A tryptophan on a strand of the target, the 41 kDa subunit of the Arp2/3 complex, lies among the side chains of a 66-residue minibinder built from five strands. Around it the target offers further aromatic rings, prolines and polar loops.

Target sequence: MAEVYSFGINPVTTHAWNNTRQQLAFTPNNQEVHLYQYEKAANDWSQLDVLDGHDLKVTGIDWAPNTNRIVTCSADRNAYVWTQNNDDKKWKPTLVLLRINRAATCVKWSPLENKFAAGSGARLISVCYFESENDWWVAKHIKKPIKSTITCLD

Starting binder: RRVITFSLTDDDGTTFILEYIYDDDGNLRRIVLSASDSSSGSSAHAVLDVDKRGRITNETRERVTR

Here is the predicted structure of the unmutated complex.
């Protein structure tokens, strides 16, 4: 039986908690990432933000616990790094051009949180780092995975 | 139909559960966010109904305090 099931979203790669575990990012199988917080004093959930910059379904989410940044990737073949504005607490996107020709499938911060890796079809891994001279993120492609890299699932 | 569940417990002993509920065709239809504290018996849930386009069509809140 040939099964071509892409239901779009792998829930293992498309949710992330923050460092205190009280804030959760997830996608409802579309281009958005929804942020919720448990309010312990009220014993209730509240919606904090909706991260809406991708053109197609989000396929990967990771939350950097120390720098408090979120990275997302999507079937639109790009990633975004989201940083929280201290003044209004809203999350602002920075586009990362992965320059890949297949959907991104997962994304993970390095342990130092200065780089992230994005996986795509055909086992291509993009390692992305911020280049301060040009104020942008640069993706370098790896055709043979580095054993010490952050694991994308599969 | 399939349910995929993720859980963790914070330092204060609150257990958080994220549930993804799929229909028989593999479409995501419901997401449930849960927080519970076993020492107090309190729990809070947000139940999100999702359509086939990924839009949240309904959100229900449920709280239990003991």
């Amino acid at each position: 039986m040939a099964e071509v099931y892409s239901f779009g979203i792998n829930p293992v790669t498309t949710h992330a908690w923050n460092n205190t575990r009280q804030q959760l990012a997830f996608t409802p199988n579309n281009q958005e990432v929804h942020l919720y917080q448990y309010e312990k004093a009220a014993n209730d959930w509240s919606q904090l933000d909706v991260l809406d910059g991708h053109d197609l379904k989000v396929t990967g989410i990771d939350w950097a616990p120390n720098t408090n940044r979120i990275v997302t990737c999507s079937a639109d073949r790009n990633a975004y790094v989201w940083t929280q504005n201290n003044d209004d607490k809203k999350w602002k996107p920075t586009l990362v051009l992965l320059r890949i020709n297949r959907a991104a499938t997962c994304v993970k911060w390095s342990p130092l949180e200065n780089k992230f890796a994005a996986g795509s079809g055909a086992r291509l891994i993009s390692v992305c780092y911020f280049e301060s001279e040009n104020d942008w993120w640069v993706a370098k492609h790896i055709k043979k995975p580095i054993k010490s890299t952050i694991t994308c699932l599969d | 139909r399939r349910v995929i569940t993720f859980s963790l417990t914070d330092d204060d002993g609150t257990t958080f559960i994220l549930e993804y509920i799929y229909d028989d065709d593999g479409n995501l239809r419901r997401i449930v966010l849960s927080a519970s504290d076993s020492s107090s018996g309190s729990s809070a849930h947000a139940v999100l109904d999702v359509d086939k386009r990924g839009r949240i069509t309904n959100e229900t809140r449920e709280r239990v305090t003991r």

That tryptophan is target W45. Each trial below makes one mutation in the binder and compares it with the template, meaning the best design so far, beginning with the starting binder. Every structure and every effect on binding described here is computed, not measured.

## Trial 1: S42A

Binder S42, on strand 4, only grazes target N43. What follows when S42A removes its hydroxyl?

Result: Predicted binding is weaker, and the template stays. Alanine grazes N43 just as serine did. Elsewhere, binder Y20 and V64 gain hydrogen bonds to target T27 and N43, while binder I4 and F6 lose target P11, and F6 also loses V12. The lost packing may outweigh the new bonds, though the local contacts do not explain the shift.

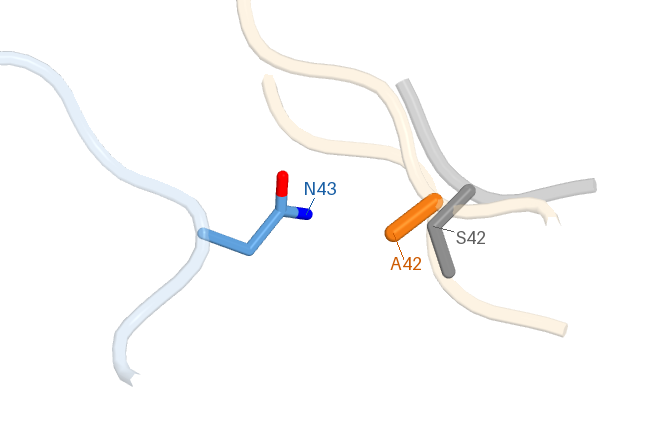
S42A beside target N43, with the old side chain in gray, the new one in orange and the target in blue. Here and below, any dashes link polar atoms that lie close in one sampled model; the text counts only contacts that most of the models share.

## Trial 2: S34Y

Binder S34, on strand 3, makes scant contact with target W45. How does the aromatic ring of S34Y fare?

Result: The mutation is predicted to be severely damaging and is dropped. Tyrosine comes to no closer terms with W45, while binder F6 and L18 lose target W17 and binder Y20 loses target P11. The bulky ring may distort the binder's sheet while adding nothing to the interface.

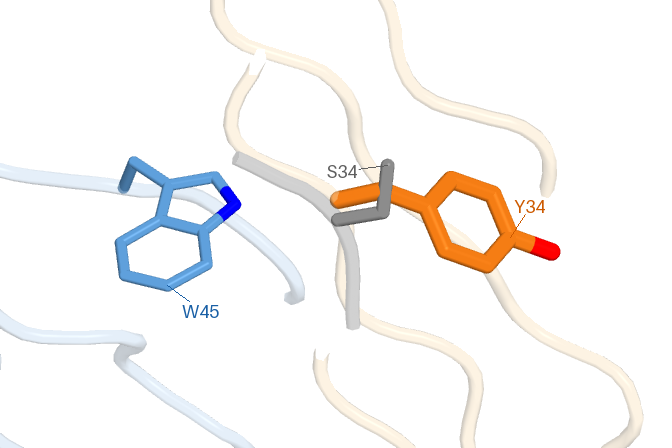
S34Y with target W45.

## Trial 3: A46F

Binder A46, on strand 4, packs against target W45. What does A46F do to predicted binding?

Result: The variant underperforms in silico and is set aside. Phenylalanine reaches both Y36 and W45 on the target, but binder A44 loses its backbone hydrogen bond to W45, and binder F6 and L18 lose target W17. The larger ring probably props the two surfaces apart, so a local gain costs contacts elsewhere.

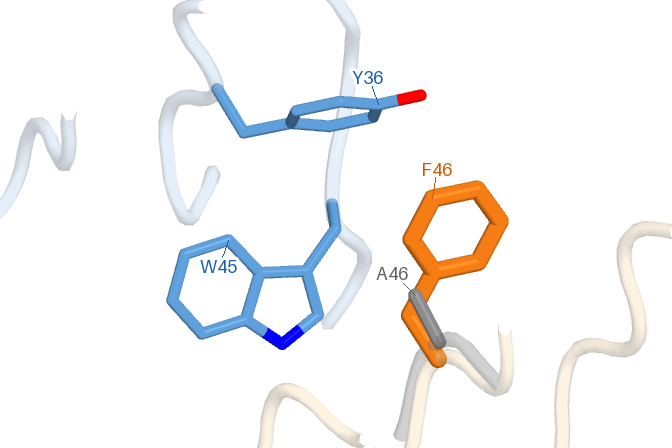
A46F with target Y36 and W45.

## Trial 4: G26M

Binder G26 sits in a loop and brushes target F7. What is the effect of giving it a side chain with G26M?

Result: Predicted affinity is essentially unchanged, so glycine stays. Methionine finds no lasting contact with the target, which suggests that this position lies outside the working interface.

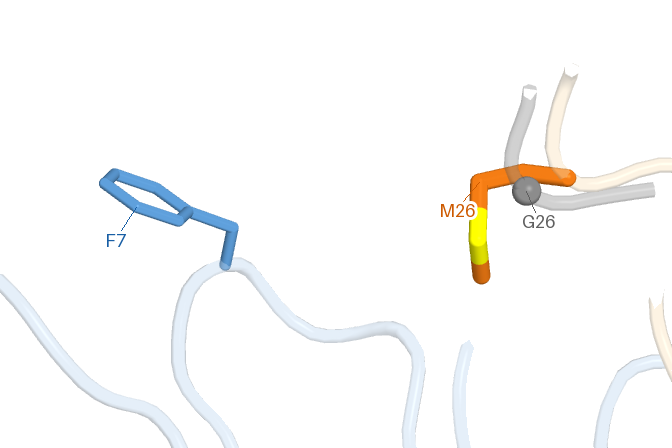
G26M with target F7.

## Trial 5: R63F

Binder R63, on strand 5, hydrogen-bonds to the backbone of target A42 and rests against target D44. How does R63F compare?

Result: Predicted affinity decreases sharply, and arginine is kept. The variant cannot be placed on the target with confidence, so its contacts are unknown. Phenylalanine has no side-chain hydrogen-bond donor and no positive charge to complement D44, which may explain the loss.

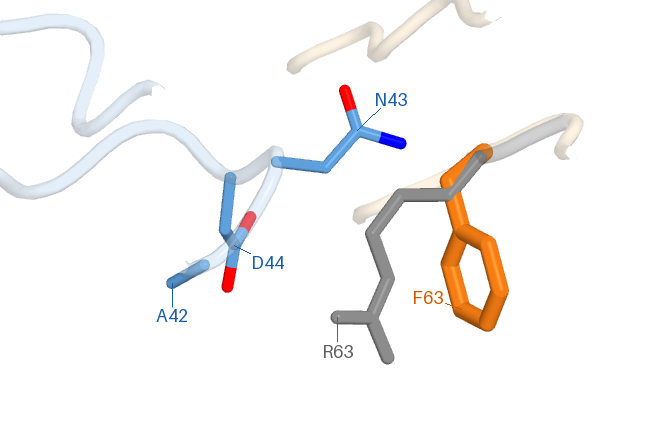
R63F with target A42, N43 and D44.

## Trial 6: Y20R

Binder Y20, on strand 2, packs against target P11. What happens when Y20R trades the ring for a long, charged side chain?

Result: Predicted binding is stronger, and this variant becomes the template. Arginine hydrogen-bonds to target N29 and to the backbone of target T27. Binder I4 and F6 lose their packing on target P11, and F6 also loses W17. Arginine's reach and its several donors appear to suit this polar loop well enough to offset those losses.

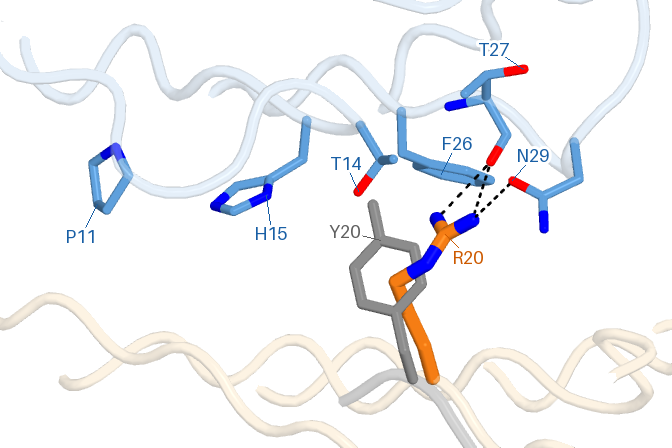
Y20R with target P11, T14, H15, F26, T27 and N29.

## Trial 7: I31R

Binder I31, on strand 3, lies against target F26 and P28. With Y20R in place, what does I31R bring?

Result: It is predicted to diminish binding greatly and is not kept. No reliable bound arrangement emerges for the variant. F26 and P28 form a nonpolar surface, where arginine would probably bury a charge without a partner and give up the fit of isoleucine.

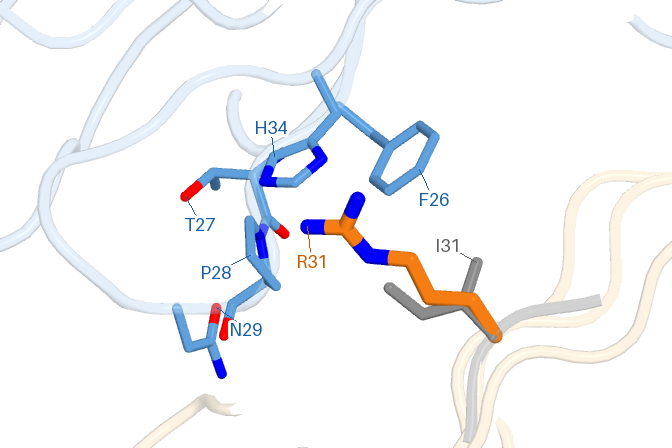
I31R, laid onto the template's pose, with target F26, T27, P28, N29 and H34.

## Trial 8: F16L

Binder F16, on strand 2, sits among target W17, Q22, Y38 and W45. What comes of F16L, which is hydrophobic but not aromatic?

Result: The mutation is predicted to be tolerated, with no clear gain, so the template retains F16. Leucine packs against the same target residues. Hydrophobic bulk seems to matter more here than the ring itself.

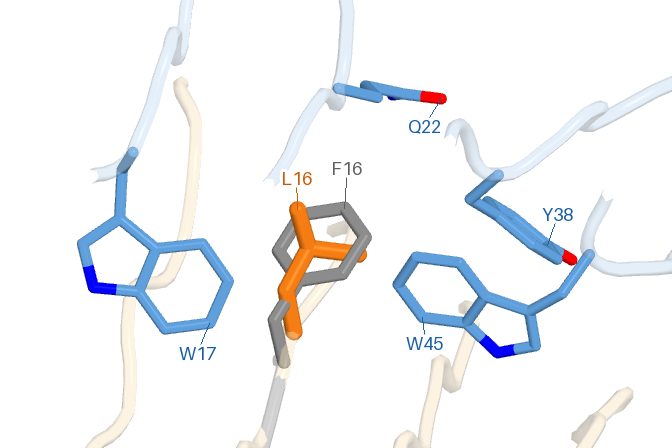
F16L with target W17, Q22, Y38 and W45.

## Trial 9: T65D

Binder T65, in the C-terminal tail, lightly touches target N43. How does the carboxylate of T65D affect the design?

Result: Predicted binding stays about level, and threonine remains. Aspartate hydrogen-bonds to N43, and binder I56 gains packing on target H34. A hydrogen bond at an exposed edge competes with water, which may be why it adds so little.

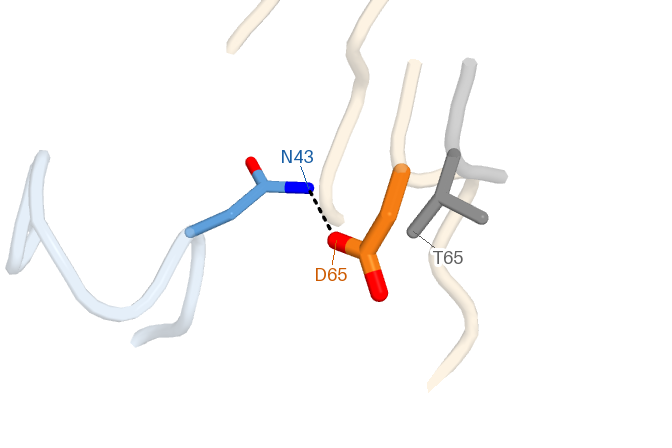
T65D with target N43.

## Trial 10: H45R

Binder H45, on strand 4, has only marginal contact with target W45. Does H45R change the picture?

Result: The variant performs on a par with the template in silico and is not adopted. Arginine's contact with the tryptophan is just as marginal. Since binder A44 and A46 on either side face the target, this side chain probably points away.

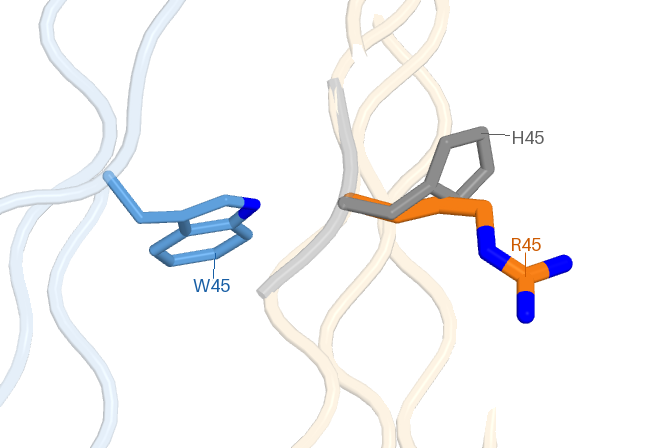
Binder mutation H45R with target W45.

## Trial 11: E19K

Binder E19, on strand 2, has no persistent contact with the target. What does reversing its charge with E19K do?

Result: The reversal is predicted to be neutral, and E19 stays. Lysine does not engage the target either, so the charge here seems to matter little.

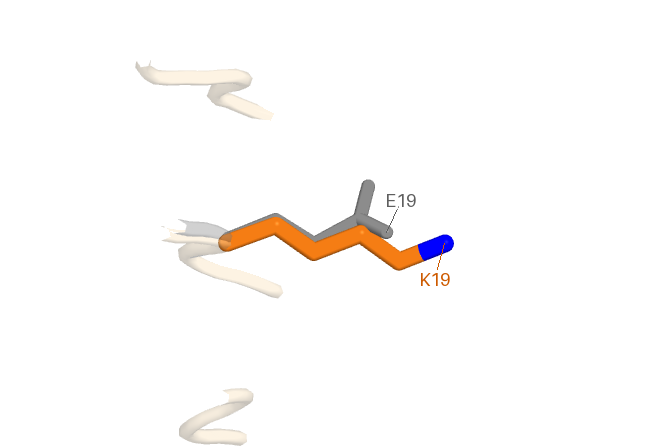
E19K, with no target residue near enough to be drawn.

## Trial 12: F6L

In the current template, binder F6 on strand 1 packs against target V12 and H15. How does the smaller side chain of F6L fare?

Result: Predicted affinity decreases, so phenylalanine is retained. Leucine keeps H15 but loses V12. New hydrogen bonds, from the backbone of binder T5 to target H15 and from binder R20 to the backbone of target T14, evidently do not compensate. Unlike position 16, this one seems to need the reach of the ring.

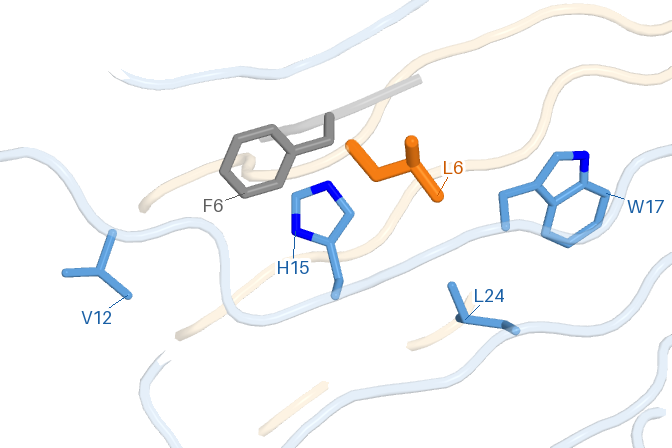
F6L with target V12, H15, W17 and L24.

## Trial 13: L18A

Binder L18, on strand 2, nestles against target H15, W17 and L24. What is the effect of shortening it with L18A?

Result: The mutation is predicted to be damaging and is discarded. Alanine loses H15 and hardly reaches W17 and L24. It probably leaves a gap in a hydrophobic patch that leucine fills.

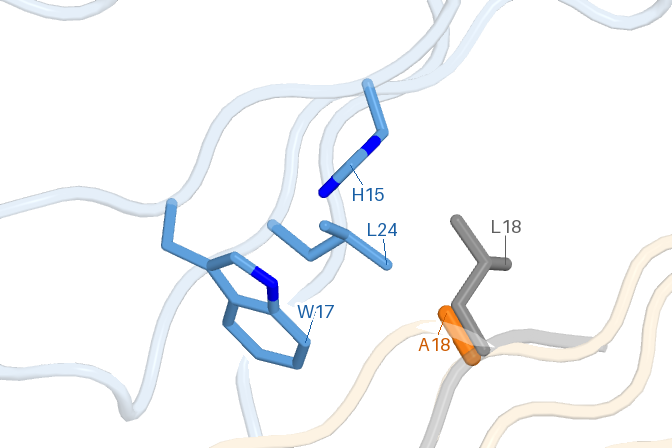
L18A with target H15, W17 and L24.

## Trial 14: L8A

Binder L8, on strand 1, now packs against target W17 and N19. What does the same shortening do here, as L8A?

Result: The variant outperforms the template in silico and replaces it, so the design carries both Y20R and L8A. Alanine packs against target W17 and R21. Binder F6 regains W17, and binder D10 forms a salt bridge with target K40. The smaller side chain may let strand 1 settle more favorably, to the benefit of its neighbors.

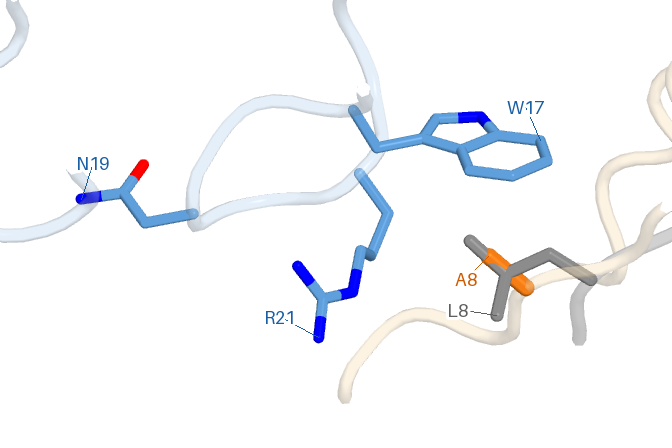
L8A with target W17, N19 and R21.

## Trial 15: G54S

Binder G54, on strand 5, hydrogen-bonds through its backbone to target N30. What happens with G54S?

Result: Predicted affinity holds roughly steady, and the template keeps glycine. Serine preserves the hydrogen bond and also packs against N30. Binder R63 gains contact with target N43, while binder L28 loses target N29. A backbone bond needs no particular side chain, which probably explains the tolerance.

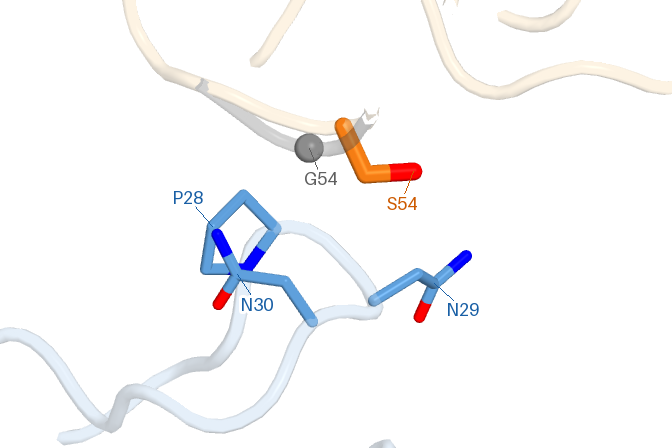
G54S with target P28, N29 and N30.

## Trial 16: L18R

Binder L18 still contacts target H15, W17 and L24. How does the longer, charged side chain of L18R compare?

Result: Predicted binding is far weaker, and leucine stays. Arginine packs against H15 and hydrogen-bonds to it, but loses W17 and L24. Binder F6 and A8 also lose target W17, and A8 loses R21. Together with L18A, this suggests that the position needs both bulk and nonpolar character.

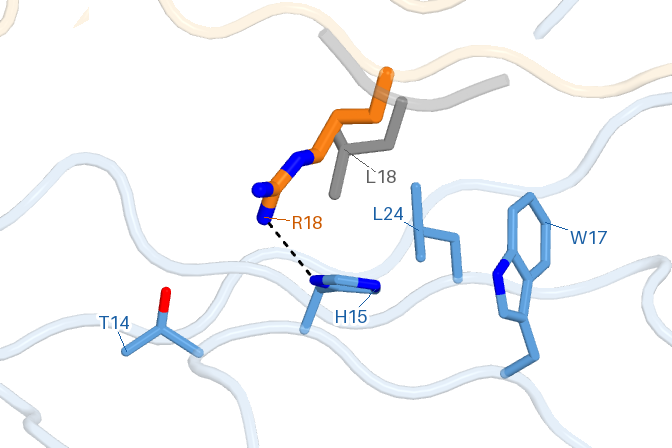
L18R with target T14, H15, W17 and L24.

## Trial 17: F16D

Binder F16 now touches target W17, R21, Q22, Y38 and W45. What does F16D do in these surroundings?

Result: The variant underperforms badly in silico and is not carried forward. Aspartate hydrogen-bonds to W17 and still touches W17 and W45, but loses the rest. Binder D10 loses its bonds to target Q22 and K40, and binder L48 loses target Y36. Binder D37 takes up a salt bridge with K40, and binder T14 meets target Y38. Since leucine is tolerated here, the likely problem is a short, charged group in a largely aromatic pocket.

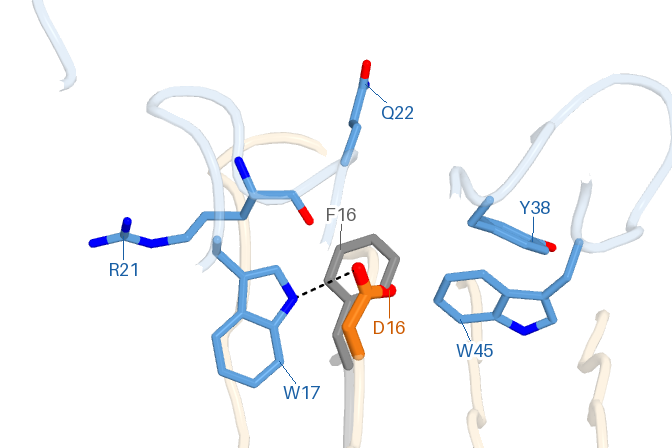
F16D with target W17, R21, Q22, Y38 and W45.

## The design and its target

The best design carries Y20R and L8A. Its predicted binding is much stronger than that of the starting binder, and its interface is modelled with confidence.

Final binder: RRVITFSATDDDGTTFILERIYDDDGNLRRIVLSASDSSSGSSAHAVLDVDKRGRITNETRERVTR

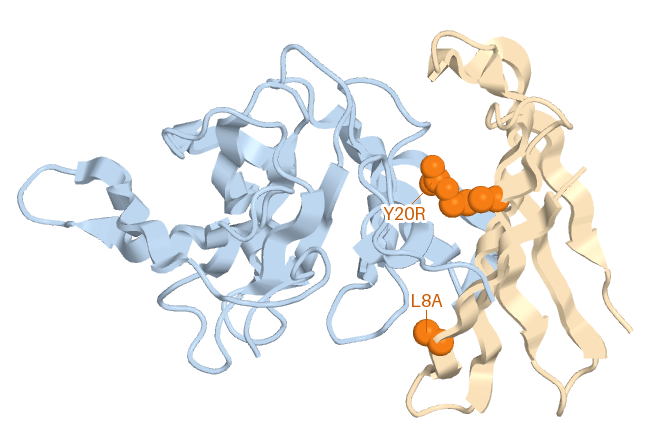
The final complex, with the target in pale blue, the binder in pale orange and the side chains that differ from the start as orange spheres.

The predictions favor a hydrophobic center laid across target W17, L24, F26, Y38 and W45. On the binder, this means phenylalanine over leucine at position 6, phenylalanine or leucine at 16, leucine at 18 and a nonpolar residue such as isoleucine at 31. Binder L33, A35 and L48 extend this surface in the model but are untested. Small side chains are favored beside the target's tryptophans, with alanine at binder positions 8 and 46 and serine at 34.

At the rim, the predictions favor arginine at binder position 20, reaching target T27 and N29, and at 63, reaching target A42 and D44. Serine is preferred to alanine at binder position 42, for unclear reasons. The modelled salt bridges from binder D10 and D12 to target K40, and from binder R61 to target D44, are also untested. The substitutions tried at binder positions 19, 26, 45, 54 and 65 make little predicted difference.

The computed results argue against charge at binder positions 16, 18 and 31, large rings at 34 and 46, trimming of F6 or L18, and a nonpolar ring in place of R63. A new contact is worth little in these models if it displaces the packing around it.